The target is a rubrerythrin family protein from Eubacteriales.

Target sequence: MMNRKNGPMPRRAEPERQVIAVTDPSPYPPVEVDQKNTHLLVPLSLDLASASGELTAIYQYIYQSILLQESYPVIADTLRRIAIVEMHHMNILGQIMVKLGGSPRAISQFGGRATPWNGTMPSYTKEIKQMLQVDLKSEQDTYHRYLLQAHRISDPNISSILRRIALDEEIHIKIFERFLTEL

Starting minibinder: DRPSFEPFLEMLGSLLDPEEFREFVRENGPALREIFEETRRTGQLDPDDPRWDSILDAFMNFIERVARAR

Folding the sequences together gives this model.
Amino acid sequence: MMNRKNGPMPRRAEPERQVIAVTDPSPYPPVEVDQKNTHLLVPLSLDLASASGELTAIYQYIYQSILLQESYPVIADTLRRIAIVEMHHMNILGQIMVKLGGSPRAISQFGGRATPWNGTMPSYTKEIKQMLQVDLKSEQDTYHRYLLQAHRISDPNISSILRRIALDEEIHIKIFERFLTEL
Amino acid sequence: DRPSFEPFLEMLGSLLDPEEFREFVRENGPALREIFEETRRTGQLDPDDPRWDSILDAFMNFIERVARAR
């Protein structure tokens, strides 16, 4: 029996083992702040544009996804979908920074220095185990940073948003741990 | 007051040269606006939304030049 082409390409199969959830199912809370507070822009700039921030994660995961597409298509697809989650985190951070009275420029502030985001910040390793180890470490650092900020920041709107973002980072940690175990 | 997607675009404008930024906004701005407004309304992000494919491709094409200029 000869298979005829069935019009458009079939949709991706939906086996549960292939669809890896990359974001927590709880809704993101509304982006609100109690009042303008430019002192909070410094720690939030690290979340946005530092070497371990959201912009670095977005670029790095898409870079890795491109490199892994032929050899590790499930990992590559998952990295791409994680990067989309990180783009949403970047948009949330930008909204918070504007409501606090700042500008969401891709510049991180630490120790009195302002560092524009640049191409030395992402990891460019091409070996998959090293990729996943770097990614796991970065997600752990980001997770702990968000929880620490959520604890220290007294504005409950900002604190609840950061805790919600951290739930996504916790899922990413578990994904990278799983991938490293299954290599 | 401000649309939820404008801070994302302001960040990109700080990274890209002006012509690249205008091209990105022209080609991808409408889709980004719809996605971020849907996510604001529902509280749910859909990372499998097919509109992300062209957005990510465009993002990487422009940001790769910034990253390579190191």

All structures and binding outcomes here are computed predictions, not experimental measurements.

## Variant 1

With R2H, M11F and S14V, the binder is predicted to bind much more weakly than the starting design, which remains the incumbent. In its first helix, Met11 lies against target Leu48, Met90 and Ala106, whereas phenylalanine reaches only Leu55. Valine cannot replace Ser14's hydrogen bond to the target's Ala106 backbone, and His2 leaves target Val98. Any of these losses could contribute.

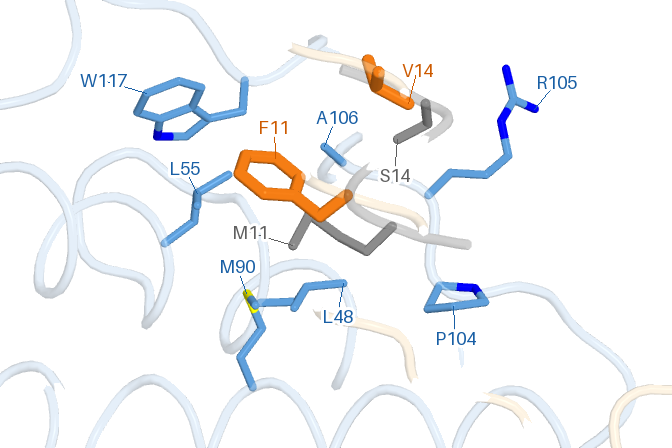
M11F and S14V near target Leu48, Leu55, Met90 and Ala106, with old side chains gray, new ones orange and target residues blue. These views use one predicted model apiece and draw its polar contacts as dashes; a bond that most other predictions lack is treated as absent in the text.

## Variant 2

R2K, S4N and F36S together reduce predicted binding. Lys2 loses target Val98, while Asn4 and Ser36 only graze target Asn91, giving up a backbone hydrogen bond and aromatic packing, respectively. Uncovering Asn91 may be the cost.

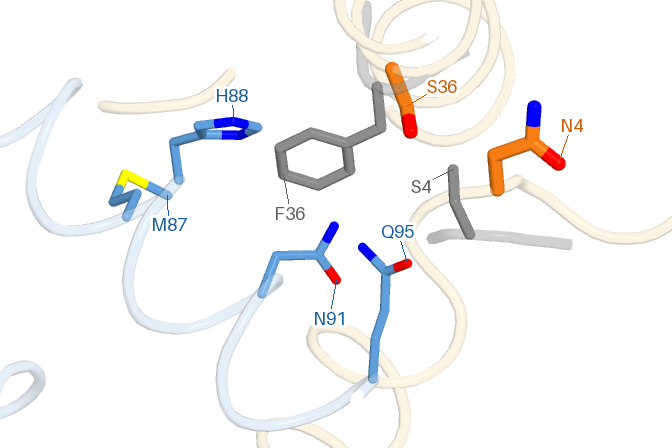
S4N and F36S beside target His88 and Asn91.

## Variant 3

The pair P7K and P47K is predicted to be very harmful. Pro7, in the first helix, rests against target Gly94, Gln95 and Val98; lysine keeps only Val98. In the binder's loop, Lys47 trades target Arg81 for Thr23 and Val85. A positive charge may be unwelcome near that arginine, though neither substitution is tested alone.

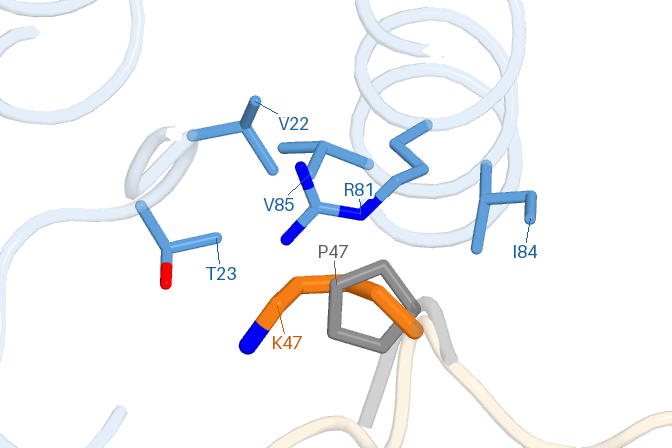
P47K among target Val22, Thr23, Arg81, Ile84 and Val85.

## Variant 4

Combining L15Y, Q44M and E64Y is expected to reduce affinity sharply. Leu15 fits among target Leu55, Ala106 and Trp117, and tyrosine exchanges this hydrophobic packing for a hydrogen bond to the Trp117 backbone, probably a poor trade. Met44 touches target Pro27 but loses glutamine's bond to the Pro25 backbone. Tyr64 makes no lasting contact.

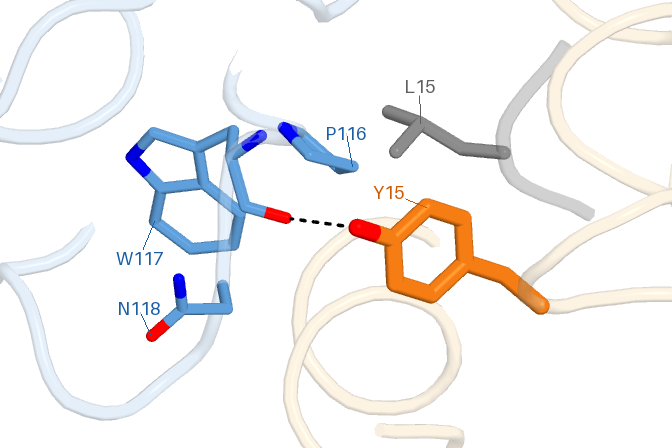
L15Y near target Pro116, Trp117 and Asn118, with the old binder overlaid on the new pose.

## Variant 5

R2G with M60R leaves predicted binding essentially unchanged, and the incumbent stays. Gly2 abandons target Val98. In the third helix, Arg60 touches target Ile66 in place of methionine's Tyr59, Ile62 and Tyr63, while binder Leu56 and Phe59 pick up Ile62. Both original side chains appear dispensable.

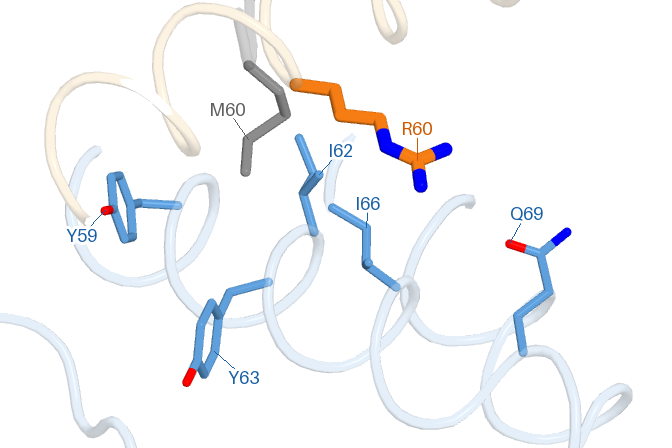
M60R beside target Tyr59, Ile62, Tyr63 and Ile66.

## Variant 6

E10I, M11F and G43L are predicted to impair binding severely. No reliable pose emerges, so the new contacts are unknown. In the incumbent, Glu10 hydrogen-bonds to target Ser103, Met11 fills a hydrophobic patch, and Gly43 pairs its backbone with target Tyr28. Leucine might strain that loop, and M11F recurs from variant 1, but the cause is uncertain.

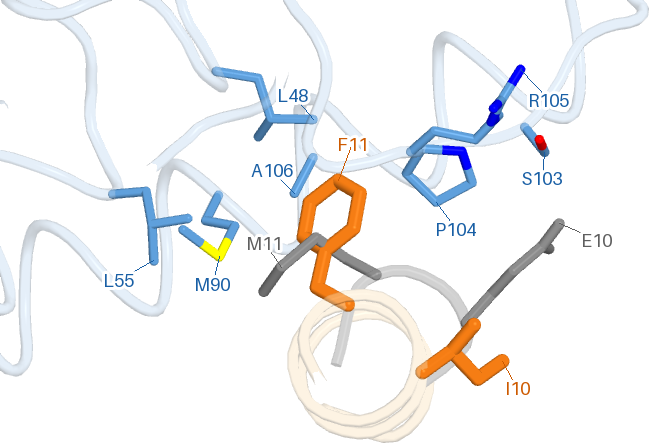
M11F and E10I with target Leu48, Met90, Ser103, Pro104 and Ala106.

## Variant 7

Predicted binding is greatly reduced by F8R, L15W and E64W. Arginine gives up Phe8's contacts with target Met87, Met90 and Asn91, a largely nonpolar surface that likely suits a charge poorly. Trp15 moves out to target Pro116 and Asn118, and Trp64 finds no partner. The pose shifts, taking binder Pro7 off the target.

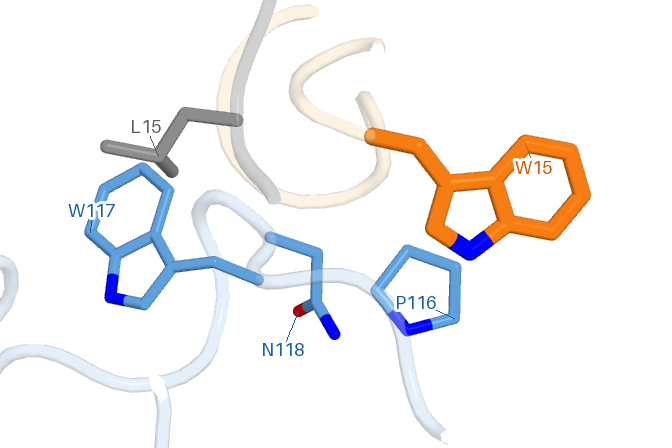
L15W near target Pro116, Trp117 and Asn118, with the old binder overlaid on the new pose.

## Variant 8

P47V and R70Q are predicted to be harmless, but are not adopted. Valine keeps the loop proline's contacts with target Val22, Arg81 and Ile84, suggesting that a compact nonpolar side chain suffices. At the binder's end, Gln70 all but releases target Thr120, while binder Ala67 gains contacts with Trp117 and Gly119.

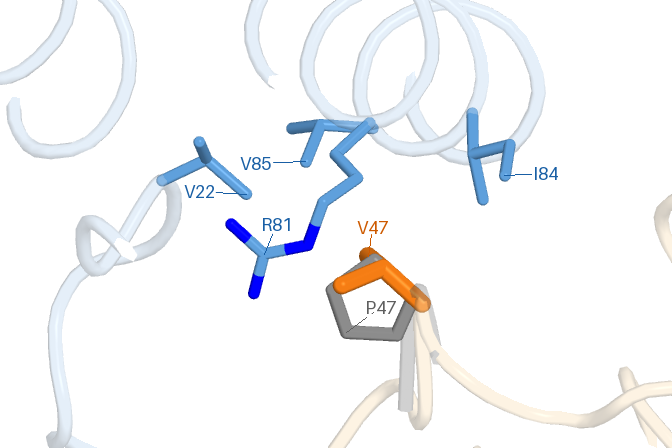
P47V among target Val22, Arg81, Ile84 and Val85.

## Variant 9

A binder carrying F36I and F59W is predicted to bind far more weakly. Ile36, in the second helix, scarcely reaches target Asn91. Binder Phe59 sits among target Leu55, Ile58 and Met87, and tryptophan loses Leu55, perhaps because its larger ring cannot seat as well.

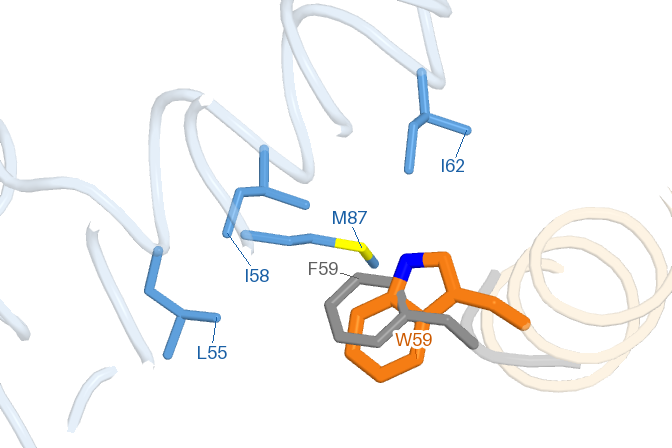
F59W among target Leu55, Ile58, Ile62 and Met87.

## Variant 10

After D48N and R70K, predicted binding is about the same, and the incumbent stands. Neutral Asn48 cannot keep the salt bridge to target Arg81, and binder Asp53 loses its bridge to Arg80. Lys70 leaves target Thr120 and merely brushes Gly119. These salt bridges seem to contribute little.

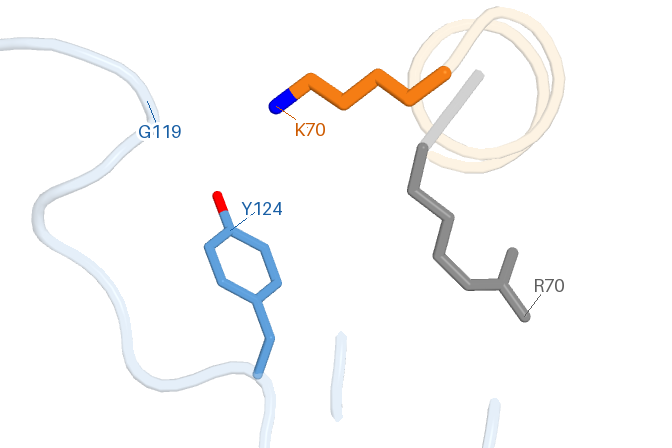
R70K near target Gly119 and Tyr124, with the old binder overlaid on the new pose.

## Variant 11

S14A, L15M and D48I are expected to reduce affinity greatly. Ala14 loses target Arg105 and the hydrogen bond to Ala106, and Met15 keeps target Leu55 and Trp117 but also loses Ala106. Ile48 swaps its salt bridge for contact with target Val19. Since variant 10 tolerates losing that bridge, detachment from Ala106 is the likelier cause.

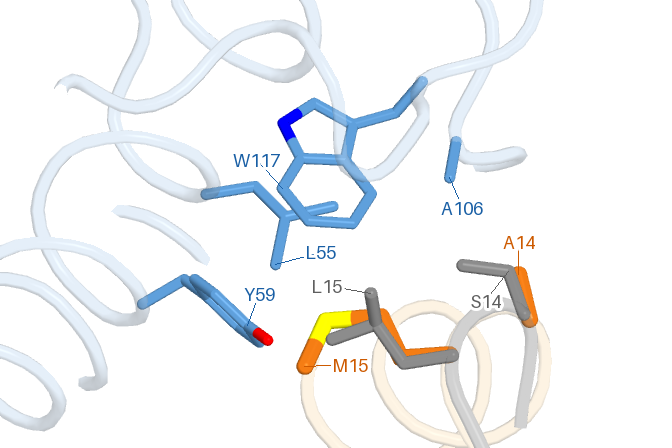
L15M and S14A near target Leu55, Ala106 and Trp117, with the old binder overlaid on the new pose.

## Variant 12

E10W with L56V is predicted to improve binding, and this variant becomes the incumbent. Trp10 stays against target Pro104 without glutamate's bond to Ser103. In the third helix, the smaller Val56 keeps target Arg80 and Ile84 and exchanges Met87 for Ile62. Binder Glu6 and the Phe8 backbone gain hydrogen bonds to target Asn91. The binder may settle more favorably, but neither substitution can be credited alone.

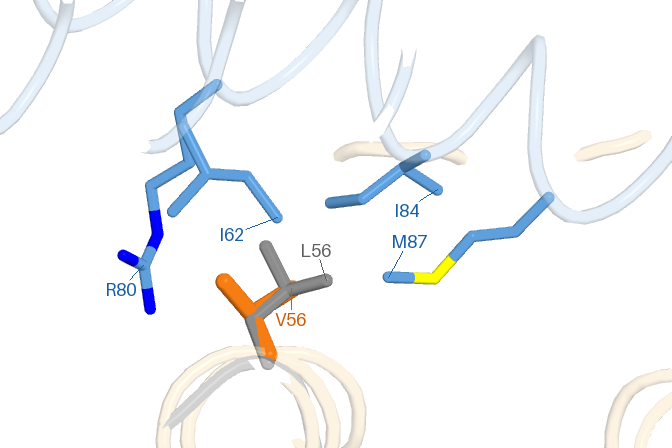
L56V among target Ile62, Arg80, Ile84 and Met87.

## Variant 13

Adding F8W, F36M and E64D to the new incumbent is predicted to be harmful. Trp8 retains phenylalanine's packing but not the backbone bond to target Asn91, and binder Glu6 also loses its bond there. Met36 keeps target Asn91 but drops His88, which Phe36 now touches. Asp64's new hydrogen bond to target Tyr59 apparently does not compensate.

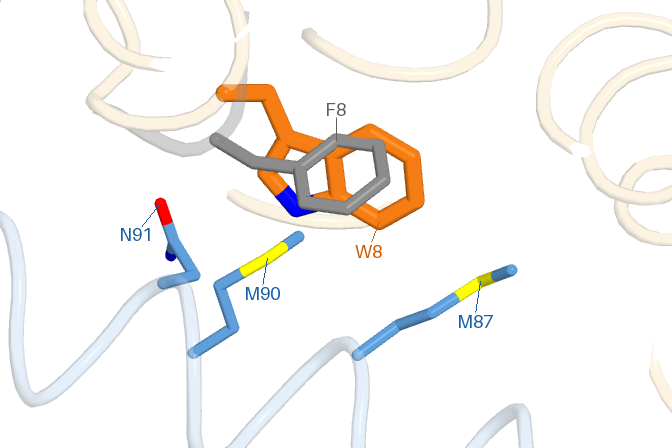
F8W against target Met87, Met90 and Asn91.

## Variant 14

E6K, F36Y and M60I bring a large drop in predicted binding. Lys6 loses the hydrogen bond to target Asn91. Tyr36 keeps its packing and adds a bond to the target's Met87 backbone. Ile60 holds only target Ile66, as the tolerated Arg60 did, so that loss alone is an unlikely explanation. Its branched shape might disturb the helix, since binder Val56, Phe59 and Ile63 also shed contacts.

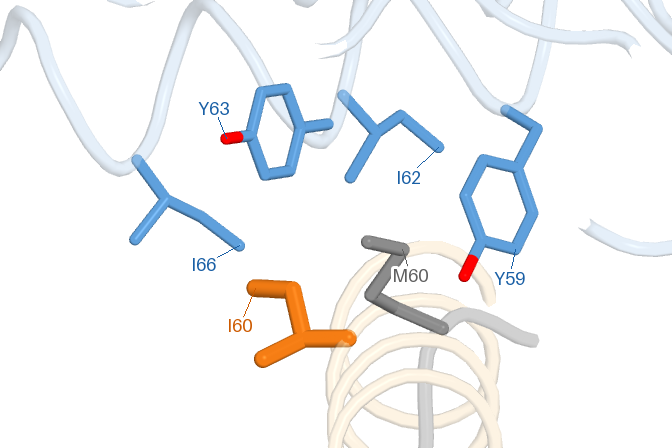
M60I beside target Tyr59, Ile62, Tyr63 and Ile66.

## Variant 15

With F36A and E64I, the binder is predicted to bind much more weakly. Alanine is too short to reach target His88 and Asn91, and binder Glu6 again loses Asn91. Ile64 makes no stable contact, but glutamate only skimmed target Tyr59, so the missing ring is the stronger suspect.

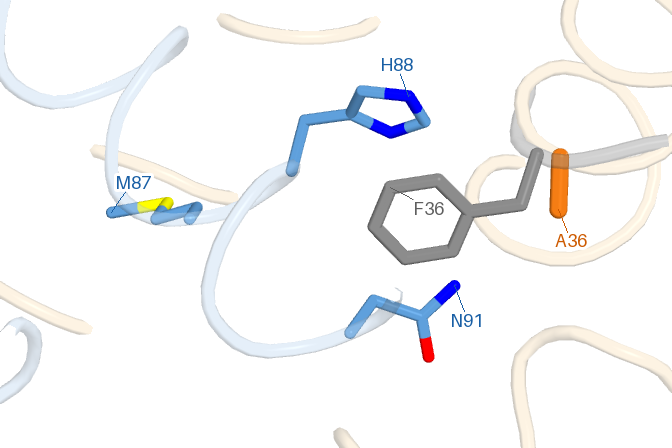
F36A near target Met87, His88 and Asn91.

## Variant 16

S4V, S14D and M60A are expected to enhance affinity, and the variant replaces the incumbent. Asp14 keeps the hydrogen bond to the target's Ala106 backbone and adds a salt bridge to Arg105, a plausible source of the gain. Ala60 largely withdraws from the target, and position 4 has no persistent contact before or after. Binder Leu15 regains target Leu55, lost in variant 12, and Arg40 bonds to target Gln95. The individual effects remain unseparated.

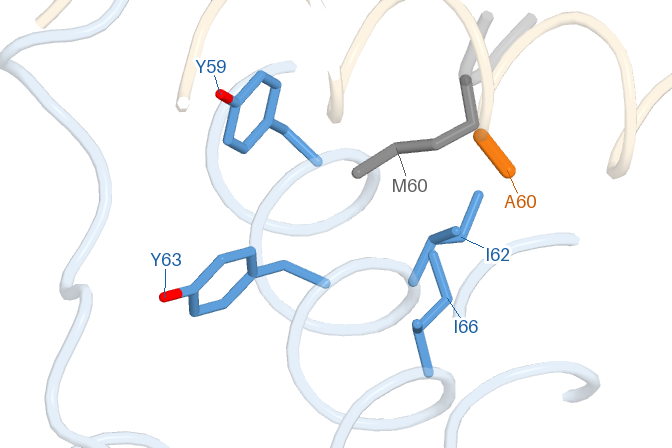
M60A near target Tyr59, Ile62, Tyr63 and Ile66.

## Variant 17

Together, F8Y, L15F and I63F are predicted to impair binding greatly. Tyr8 loses target Met87 and the backbone bond to Asn91. Phe15 leaves target Leu55 and Ala106 and hardly reaches Trp117. Phe63 keeps target Tyr59 and Ile62 but loses Tyr63 and the backbone bond to Tyr59. These larger side chains may overfill their sites.

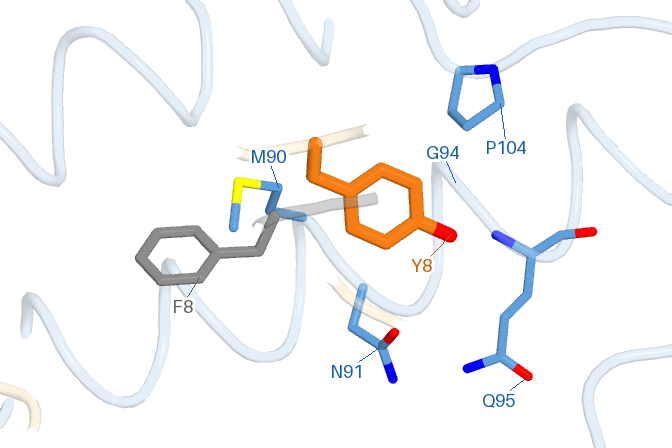
F8Y near target Met90, Asn91 and Gly94, with the old binder overlaid on the new pose.

## What the target wants

The best design is variant 16, which carries S4V, E10W, S14D, L56V and M60A. It is predicted to bind more tightly than the start, with a confidently modelled interface.

Final sequence: DRPVFEPFLWMLGDLLDPEEFREFVRENGPALREIFEETRRTGQLDPDDPRWDSIVDAFANFIERVARAR

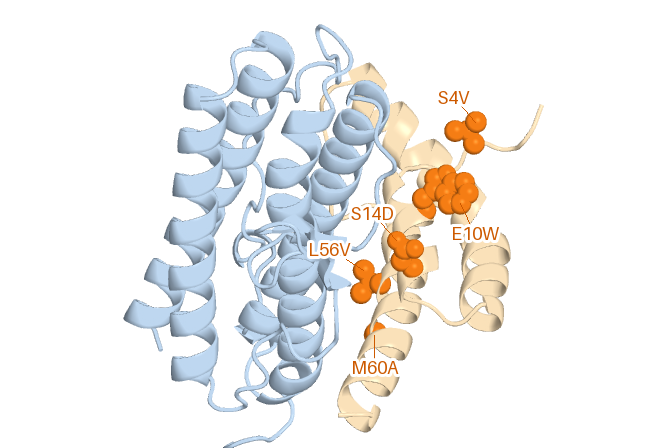
The final complex, with the target pale blue, the binder pale orange and side chains that differ from the start as orange spheres.

The predictions favor closely fitted hydrophobic side chains: binder Phe8 against target Met87 and Met90, Met11 against Leu48 and Met90, Leu15 against Leu55, Ala106 and Trp117, Phe36 against His88 and Asn91, and Phe59 against Leu55, Ile58 and Met87. Every variant altering one of these fares worse, although always with other substitutions present.

Among polar contacts, they favor aspartate at binder position 14, engaging target Arg105 and the Ala106 backbone, and preserved hydrogen bonds to target Asn91. Tryptophan at binder position 10 and valine at 56 are favored as a pair. Position 47 accepts proline or valine, and 60 accepts alanine or arginine. Binder Arg2, Arg70 and the charge on Asp48 appear expendable.

The predictions argue against aromatics at binder positions 11 and 15, larger rings at 8 and 59, nonpolar residues at 14, replacing Phe36, and lysines at 7 and 47 together.